# A nanobody at the strands and loops of ThiS

The target was the thiamine biosynthesis protein ThiS from Alteromonas: MPMSHINISLNGEQANCAPNTSVLAFLTAQGVIQDISQDGTAVAKNGSILAKPLWGDSHLQHNDKLDVFTLVAGG

The starting binder was this nanobody: QVQLQESGGGLVQPGSSLRLSCAASGFTFSDDHMHWVRQAPGKGPEWVSIIFAYGDYTNYATSVKGRFSISRDNPSKTLYLQMNSLRPEDSAVYYCARTDPRSRRIGDVFSFDYRGQGTQVTVSS

Predicted starting complex, target first:
Amino acid sequence: MPMSHINISLNGEQANCAPNTSVLAFLTAQGVIQDISQDGTAVAKNGSILAKPLWGDSHLQHNDKLDVFTLVAGG
Amino acid sequence: QVQLQESGGGLVQPGSSLRLSCAASGFTFSDDHMHWVRQAPGKGPEWVSIIFAYGDYTNYATSVKGRFSISRDNPSKTLYLQMNSLRPEDSAVYYCARTDPRSRRIGDVFSFDYRGQGTQVTVSS
Repeated sequence: MPMSHINISLNGEQANCAPNTSVLAFLTAQGVIQDISQDGTAVAKNGSILAKPLWGDSHLQHNDKLDVFTLVAGG
Repeated sequence: QVQLQESGGGLVQPGSSLRLSCAASGFTFSDDHMHWVRQAPGKGPEWVSIIFAYGDYTNYATSVKGRFSISRDNPSKTLYLQMNSLRPEDSAVYYCARTDPRSRRIGDVFSFDYRGQGTQVTVSS
């Protein structure tokens, strides 16, 4: 059956989005980018680094795992 | 049961190198981002380094960047910290820890999953 939304995880919590949503569009819609526009932001997709220039070209699939981190002071 | 066991610490002179190991068991090691954290006597825990689950991203606290190198070997379920050019201020008990994925901050050391006793590193002349 075609899905109207896909399920993913963001930092260990379930989220959904339309099929073929880019990582950039998803993080923007979640408000995460505004919190992580500062230096030291890193994103893992399925355990592997997703470099910031690729966020707009990387599209989410059902069951993808996103982990988003920012460095605290001192790092 | 999740277990982490740190080793490789010791008493060394300034400028020396040490390599710490963290042996993991009881979970799928290759699924977890891993950290090193250190705690000096009478001080709070200080984040040292992260490595992503796949091993393709690392980062370091400013105080150790350029001197320390984190790595992992997923087949052997082992995390490493190579510490070069050691200074007295690096003296601490070093712990490995699993990331709490619900934390958005890499350095939130109070949220990490610690299971080991740590390994003591002492740098003195």

The site combined target strands A42–A44 and D67–T70 with the loops that follow them. The binder's CDR2 loop covered target G47, S48 and I49, while CDR3 ran along target F69–V72 and paired its backbone with T70. Binder H33, in CDR1, hydrogen-bonded to target D67. All three binder loops met at the ring of target F69.

All binding effects here are estimated from modeled structures, and none has been tested experimentally. Numbering is sequential along each chain, not by an antibody scheme. Each mutant was made from and compared with the reference, meaning the best design so far, and every change was in the binder.

## The loops flanking target F69

R102L with I106L was predicted to weaken binding greatly. Binder R102 had only grazed target N11 and E13, whereas I106 had rested against F69, T70 and L71, with a backbone hydrogen bond to T70. Leucine's different branching may have fitted less well, but the mutant had no reliable pose in which to check this.

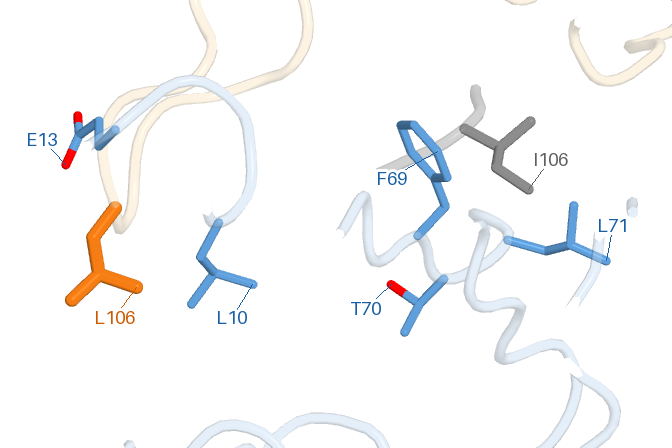
I106L is overlaid on the reference pose near target L10, E13 and F69–L71, with the old side chain gray, the new one orange and target residues blue. Dashes in these pictures mark polar contacts in a single prediction; the discussion ignores those that don't recur across predictions.

With D56M and T99W, predicted affinity fell sharply. Binder D56 had hydrogen-bonded to target S48 and the backbone of I49, and T99 had touched target F69. The new contacts were uncertain, but methionine cannot reproduce a carboxylate's hydrogen bonds, and tryptophan may have crowded F69.

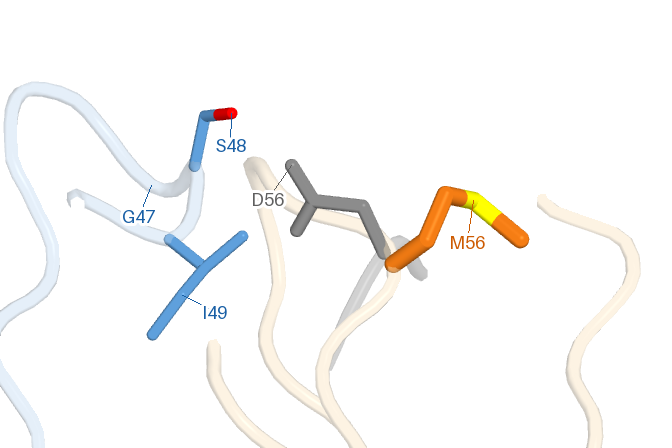
D56M is overlaid on the reference pose beside target G47, S48 and I49.

The F52L and D100N mutant was expected to be a much weaker binder. Binder F52 had covered a hydrophobic patch of target V43, A44, I49 and F69, while D100 had no lasting contact. No dependable pose emerged, but losing the broad ring seemed the likelier cause.

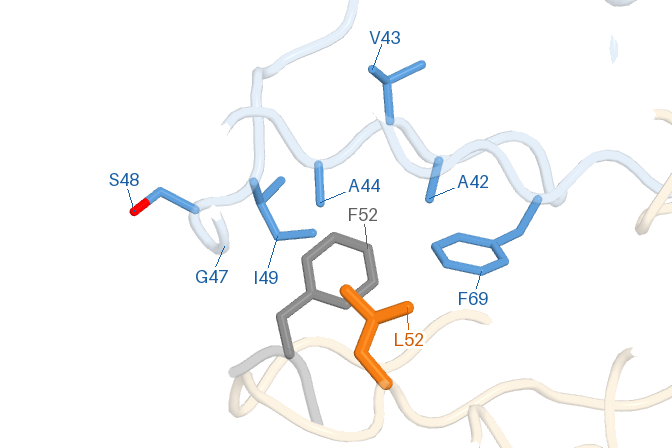
F52L is shown among target A42–A44, G47–I49 and F69.

Combining D56W with G107W made predicted affinity fall steeply. The changes removed the carboxylate that had bonded to target S48 and I49, and added bulk where glycine had just brushed target V72. Either could explain why the nanobody no longer settled into a clear position.

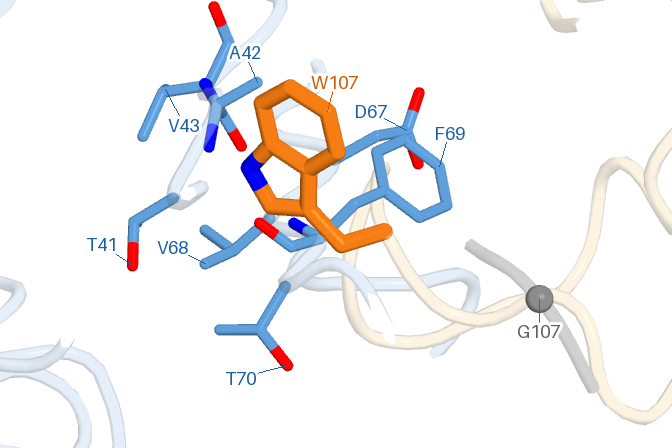
G107W is overlaid on the reference pose near target T41–V43 and D67–T70.

## Target I49 and its surroundings

Y57N with N59Y was predicted to weaken binding severely. Binder Y57 had lain against target A42 and I49, and N59 against target L71. Asparagine offers little nonpolar surface, so the exchange may have uncovered I49, although the mutant's contacts could not be established.

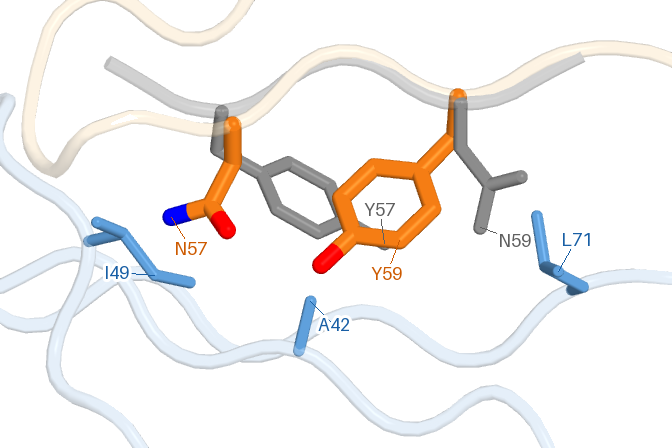
Y57N and N59Y are overlaid on the reference pose with target A42, I49 and L71.

D56T and Y57V together were expected to give a far weaker binder. Both original residues had touched target I49, and D56 had also bonded to S48. Threonine and valine branch close to the backbone and may have lacked the reach for these contacts. No trustworthy pose was available to confirm it.

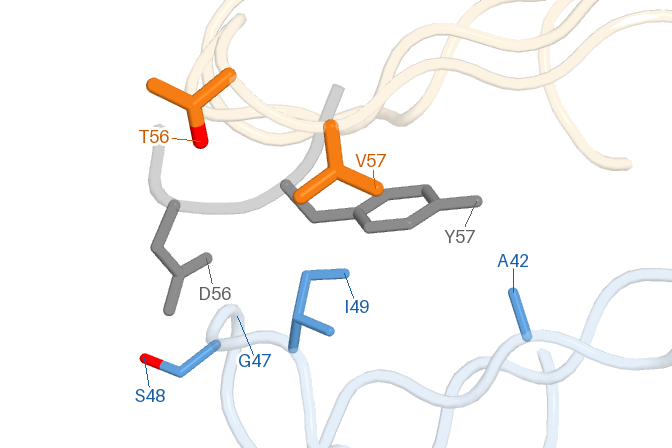
D56T and Y57V are shown with target A42 and G47–I49.

Predicted affinity fell heavily for D56M with R105K. Binder R105 had leaned on target V72, and lysine kept a long, positively charged side chain. The new arrangement was unresolved, but this conservative second change pointed suspicion toward the loss of D56's hydrogen bonds.

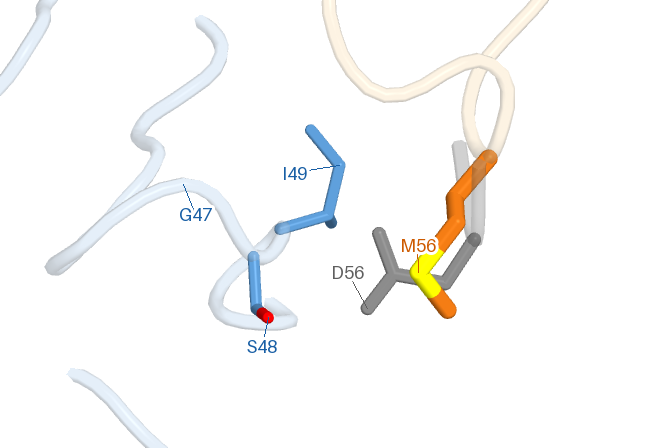
D56M is shown beside target G47, S48 and I49.

H33T plus Y57L was predicted to weaken binding greatly. Binder H33 had bonded to target D67 while touching G47 and F69, and Y57 had covered target A42 and I49. Replacing both rings with smaller groups may have left gaps, though the mutant could not be placed reliably.

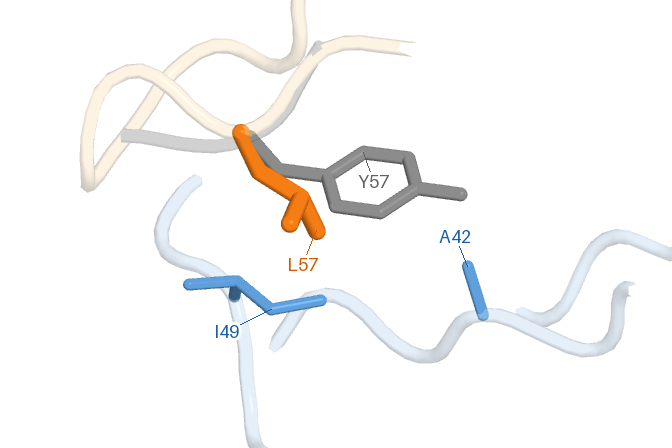
Y57L is overlaid on the reference pose beside target A42 and I49.

The mutant carrying F52G and R105Y was expected to be a much weaker binder. Glycine left no side chain to span target V43, A44, I49 and F69, a plausible cause. Without a credible pose, the effect of tyrosine on the old contact with target V72 remained unknown.

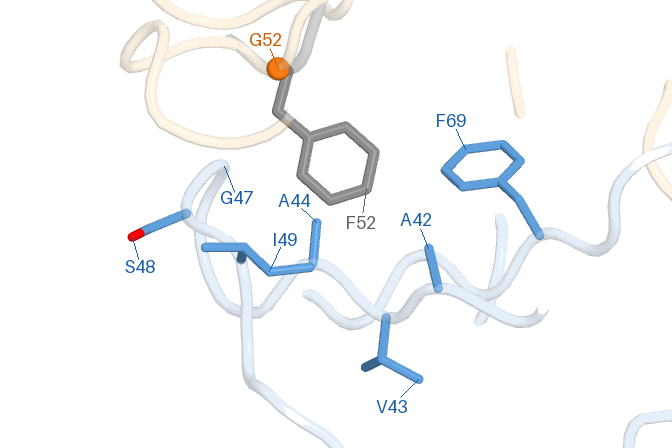
F52G is overlaid on the reference pose among target A42–A44, G47–I49 and F69.

## The F69–V72 stretch and the G47 loop of the target

T99H, R105L and I106M together were predicted to strengthen binding greatly, and this mutant became the reference. Binder H99 still touched target F69, and L105 still touched V72. Binder M106 kept its packing with target F69 and L71 and the backbone bond to T70, but no longer packed against T70.

Histidine may have offered F69 a broader face than threonine, and leucine is a natural nonpolar partner for valine. The contact partners changed little, however, and no single change could be credited.

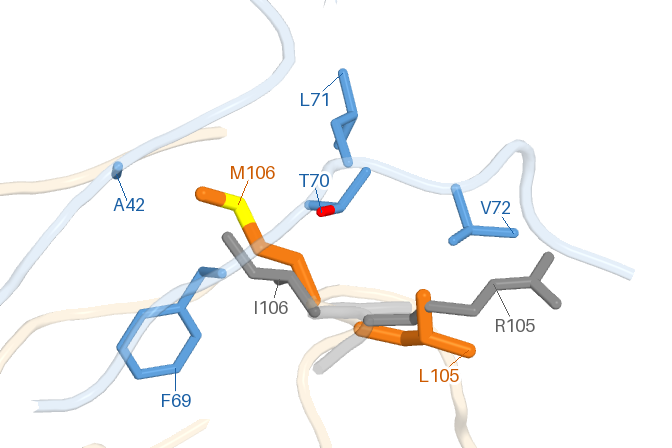
I106M and R105L are shown with target A42 and F69–V72.

With Y54M and F110N, predicted affinity rose, and both changes were carried forward. Binder M54 retained the backbone bond to target G47 and the contact with S48, and now also packed against G47. Neither residue at 110 held a steady contact, while the backbone of binder P101 gained a hydrogen bond to target N11. Flexible methionine may have followed the target loop more closely, although an indirect effect of N110 was also possible.

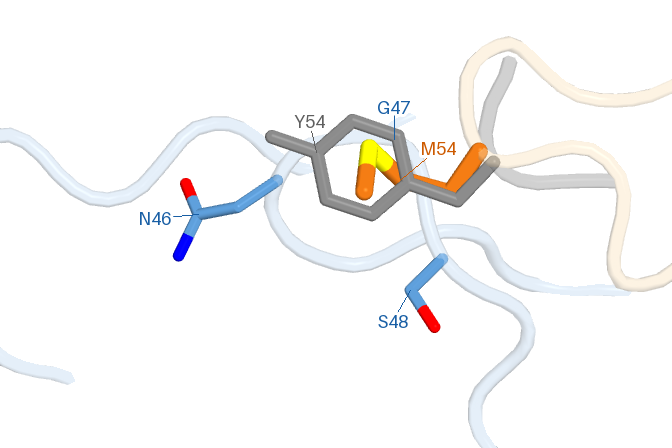
Y54M is shown beside target N46, G47 and S48.

M54N with D56W was predicted to weaken binding drastically. The reference had held target G47–I49 through packing and hydrogen bonds from these two positions, and the mutant found no convincing pose. Every replacement of D56 had fared similarly, which suggested a need for aspartate, although it was never changed alone.

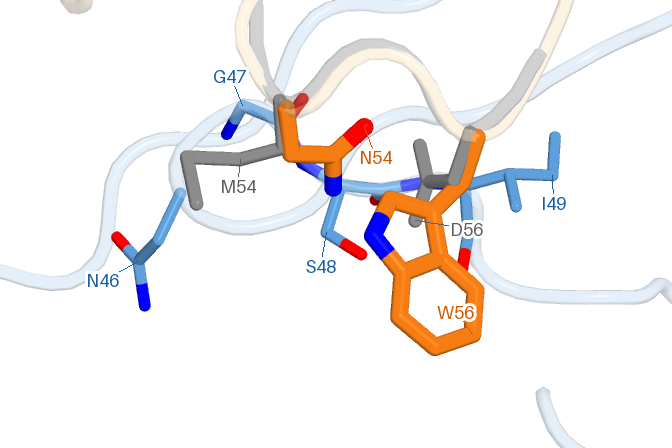
M54N and D56W are overlaid on the reference pose beside target N46–I49.

## The target's D67–T70 strand and neighboring N11

The H99L and R104S mutant was expected to be a weaker binder. Binder L99 still touched target F69, and S104 kept the backbone bond to T70. Target N11, however, lost both the arginine's packing and its bond to binder P101. Contacts gained by binder W47, R102 and L105, with target L71, E13 and V72 respectively, apparently did not make up for losing the hold on N11, the histidine ring, or both.

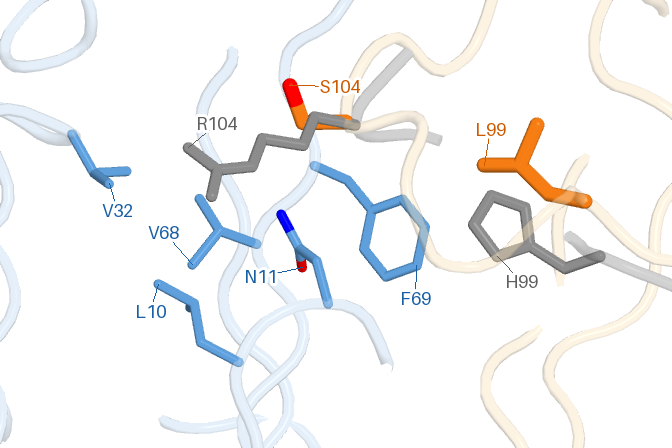
R104S and H99L are shown with target L10, N11, V32, V68 and F69.

I50L with S103T left predicted affinity essentially unchanged, and the reference was kept. Binder L50 touched target F69 as isoleucine had, and T103, like serine, only skimmed target N11 and V68. Both positions seemed to tolerate a similar side chain.

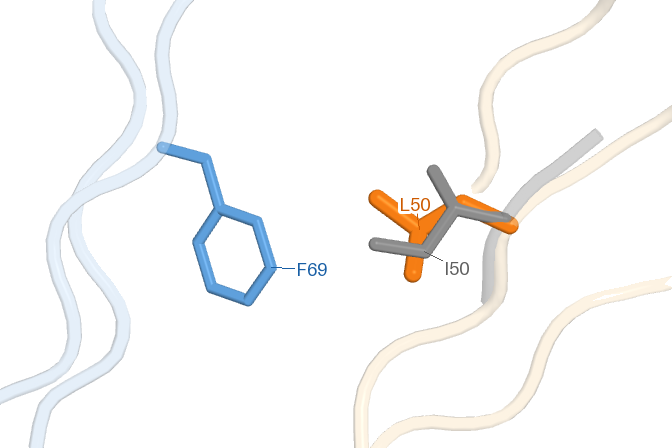
I50L is shown beside target F69.

For H33Q, F52Y and A53L, predicted affinity fell sharply. Binder Y52 gained a hydrogen bond to target D67, but Q33 lost histidine's bond to that residue and kept only the F69 contact. Binder positions 53 and 54 both lost their backbone bonds to target G47, and M54 lost its packing on G47 and S48.

The added bulk may have pushed CDR2 off the target loop. New contacts from binder W47, S103 and L105 to target L71, N11 and V72 did not compensate.

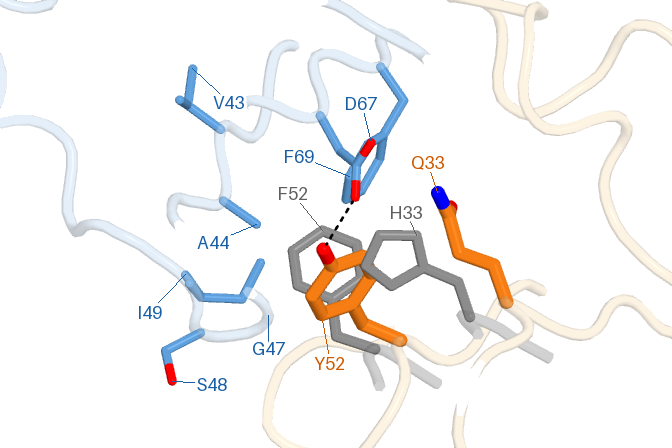
F52Y and H33Q are shown among target V43, A44, G47–I49, D67 and F69.

N59Y with R104L was expected to make a far weaker binder. Where asparagine had grazed target L71, binder Y59 packed against L71 and G74 and bonded to the G74 backbone. Binder L104 kept its backbone pairing with target T70 and added a further bond to it. As with S104, though, target N11 lost its contacts with binder 104 and P101, the latter now touching target G12. That loss may have mattered, but the contacts did not fully explain so large a fall.

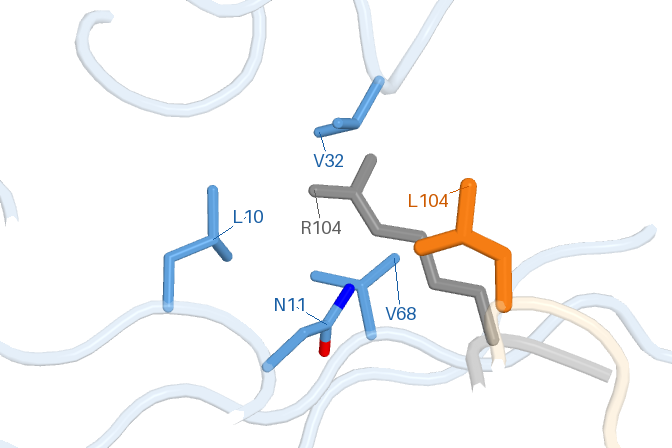
R104L is shown with target L10, N11, V32 and V68.

H33Q and P101A were predicted to weaken binding greatly. Binder Q33 again kept target F69 but lost G47 and D67. Binder A101 lost the backbone bond to target N11 and only brushed N11, G12 and D67. Glutamine can form hydrogen bonds, but it apparently could not stand in for histidine's rigid ring. Removing proline may also have loosened CDR3.

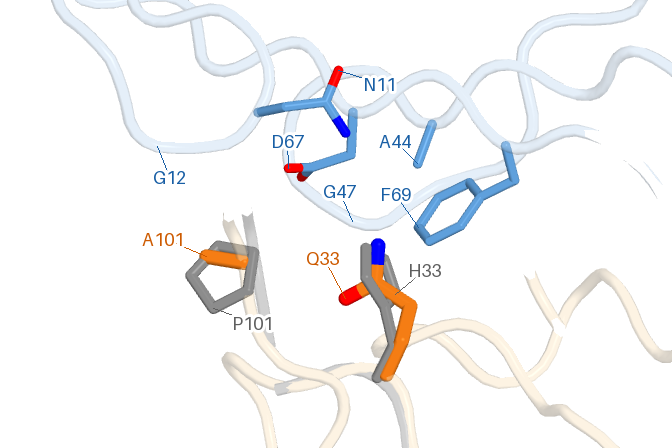
H33Q and P101A are shown with target N11, G12, A44, G47, D67 and F69.

With D100N and M106I, predicted affinity rose, and the mutant became the reference. In the preceding reference, binder M106 had touched target F69 and L71 but no longer showed its backbone bond to T70. Isoleucine kept that packing and made backbone bonds to both T70 and V72. Elsewhere, binder I50 lost contact with target F69, and P101 lost its bond to N11, so that bond seemed dispensable.

Isoleucine favors an extended backbone, which may have helped the pairing. Position 100 had no steady contact before or after, but removing its charge could also have contributed.

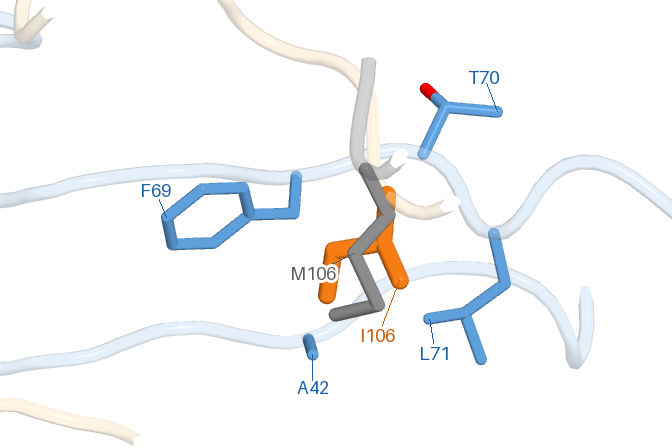
M106I is shown with target A42, F69, T70 and L71.

## The whole interface

The best design overall carried Y54M, T99H, D100N, R105L and F110N, with position 106 back at isoleucine. It was expected to be a much stronger binder than the start, and its interface was modeled with confidence.

Its sequence was: QVQLQESGGGLVQPGSSLRLSCAASGFTFSDDHMHWVRQAPGKGPEWVSIIFAMGDYTNYATSVKGRFSISRDNPSKTLYLQMNSLRPEDSAVYYCARHNPRSRLIGDVNSFDYRGQGTQVTVSS

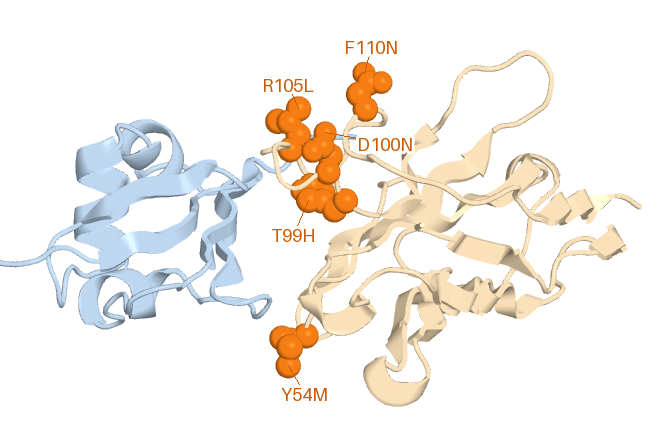
The final complex is shown with the target pale blue, the binder pale orange and side chains that differ from the start as orange spheres.

The predictions favored a binder that surrounded target F69 and anchored itself with hydrogen bonds on either side. On one side, this meant binder F52 over the hydrophobic patch, H33 bonded to target D67, D56 bonded to target S48 and I49, and aromatic Y57 against I49. Small A53 and flexible M54 accompanied backbone pairing with target G47.

On the other side, the predictions favored a histidine ring at binder 99 against target F69, a long arginine at 104 reaching N11, nonpolar leucine at 105 on V72, and isoleucine at 106 packing on F69 and L71 while its backbone paired with T70 and V72.

Because changes always came in groups, these preferences remained inferences. The models argued against replacing binder H33, D56 or R104, shrinking F52 or Y57, and crowding the target's G47 loop, even when a mutant gained contacts elsewhere.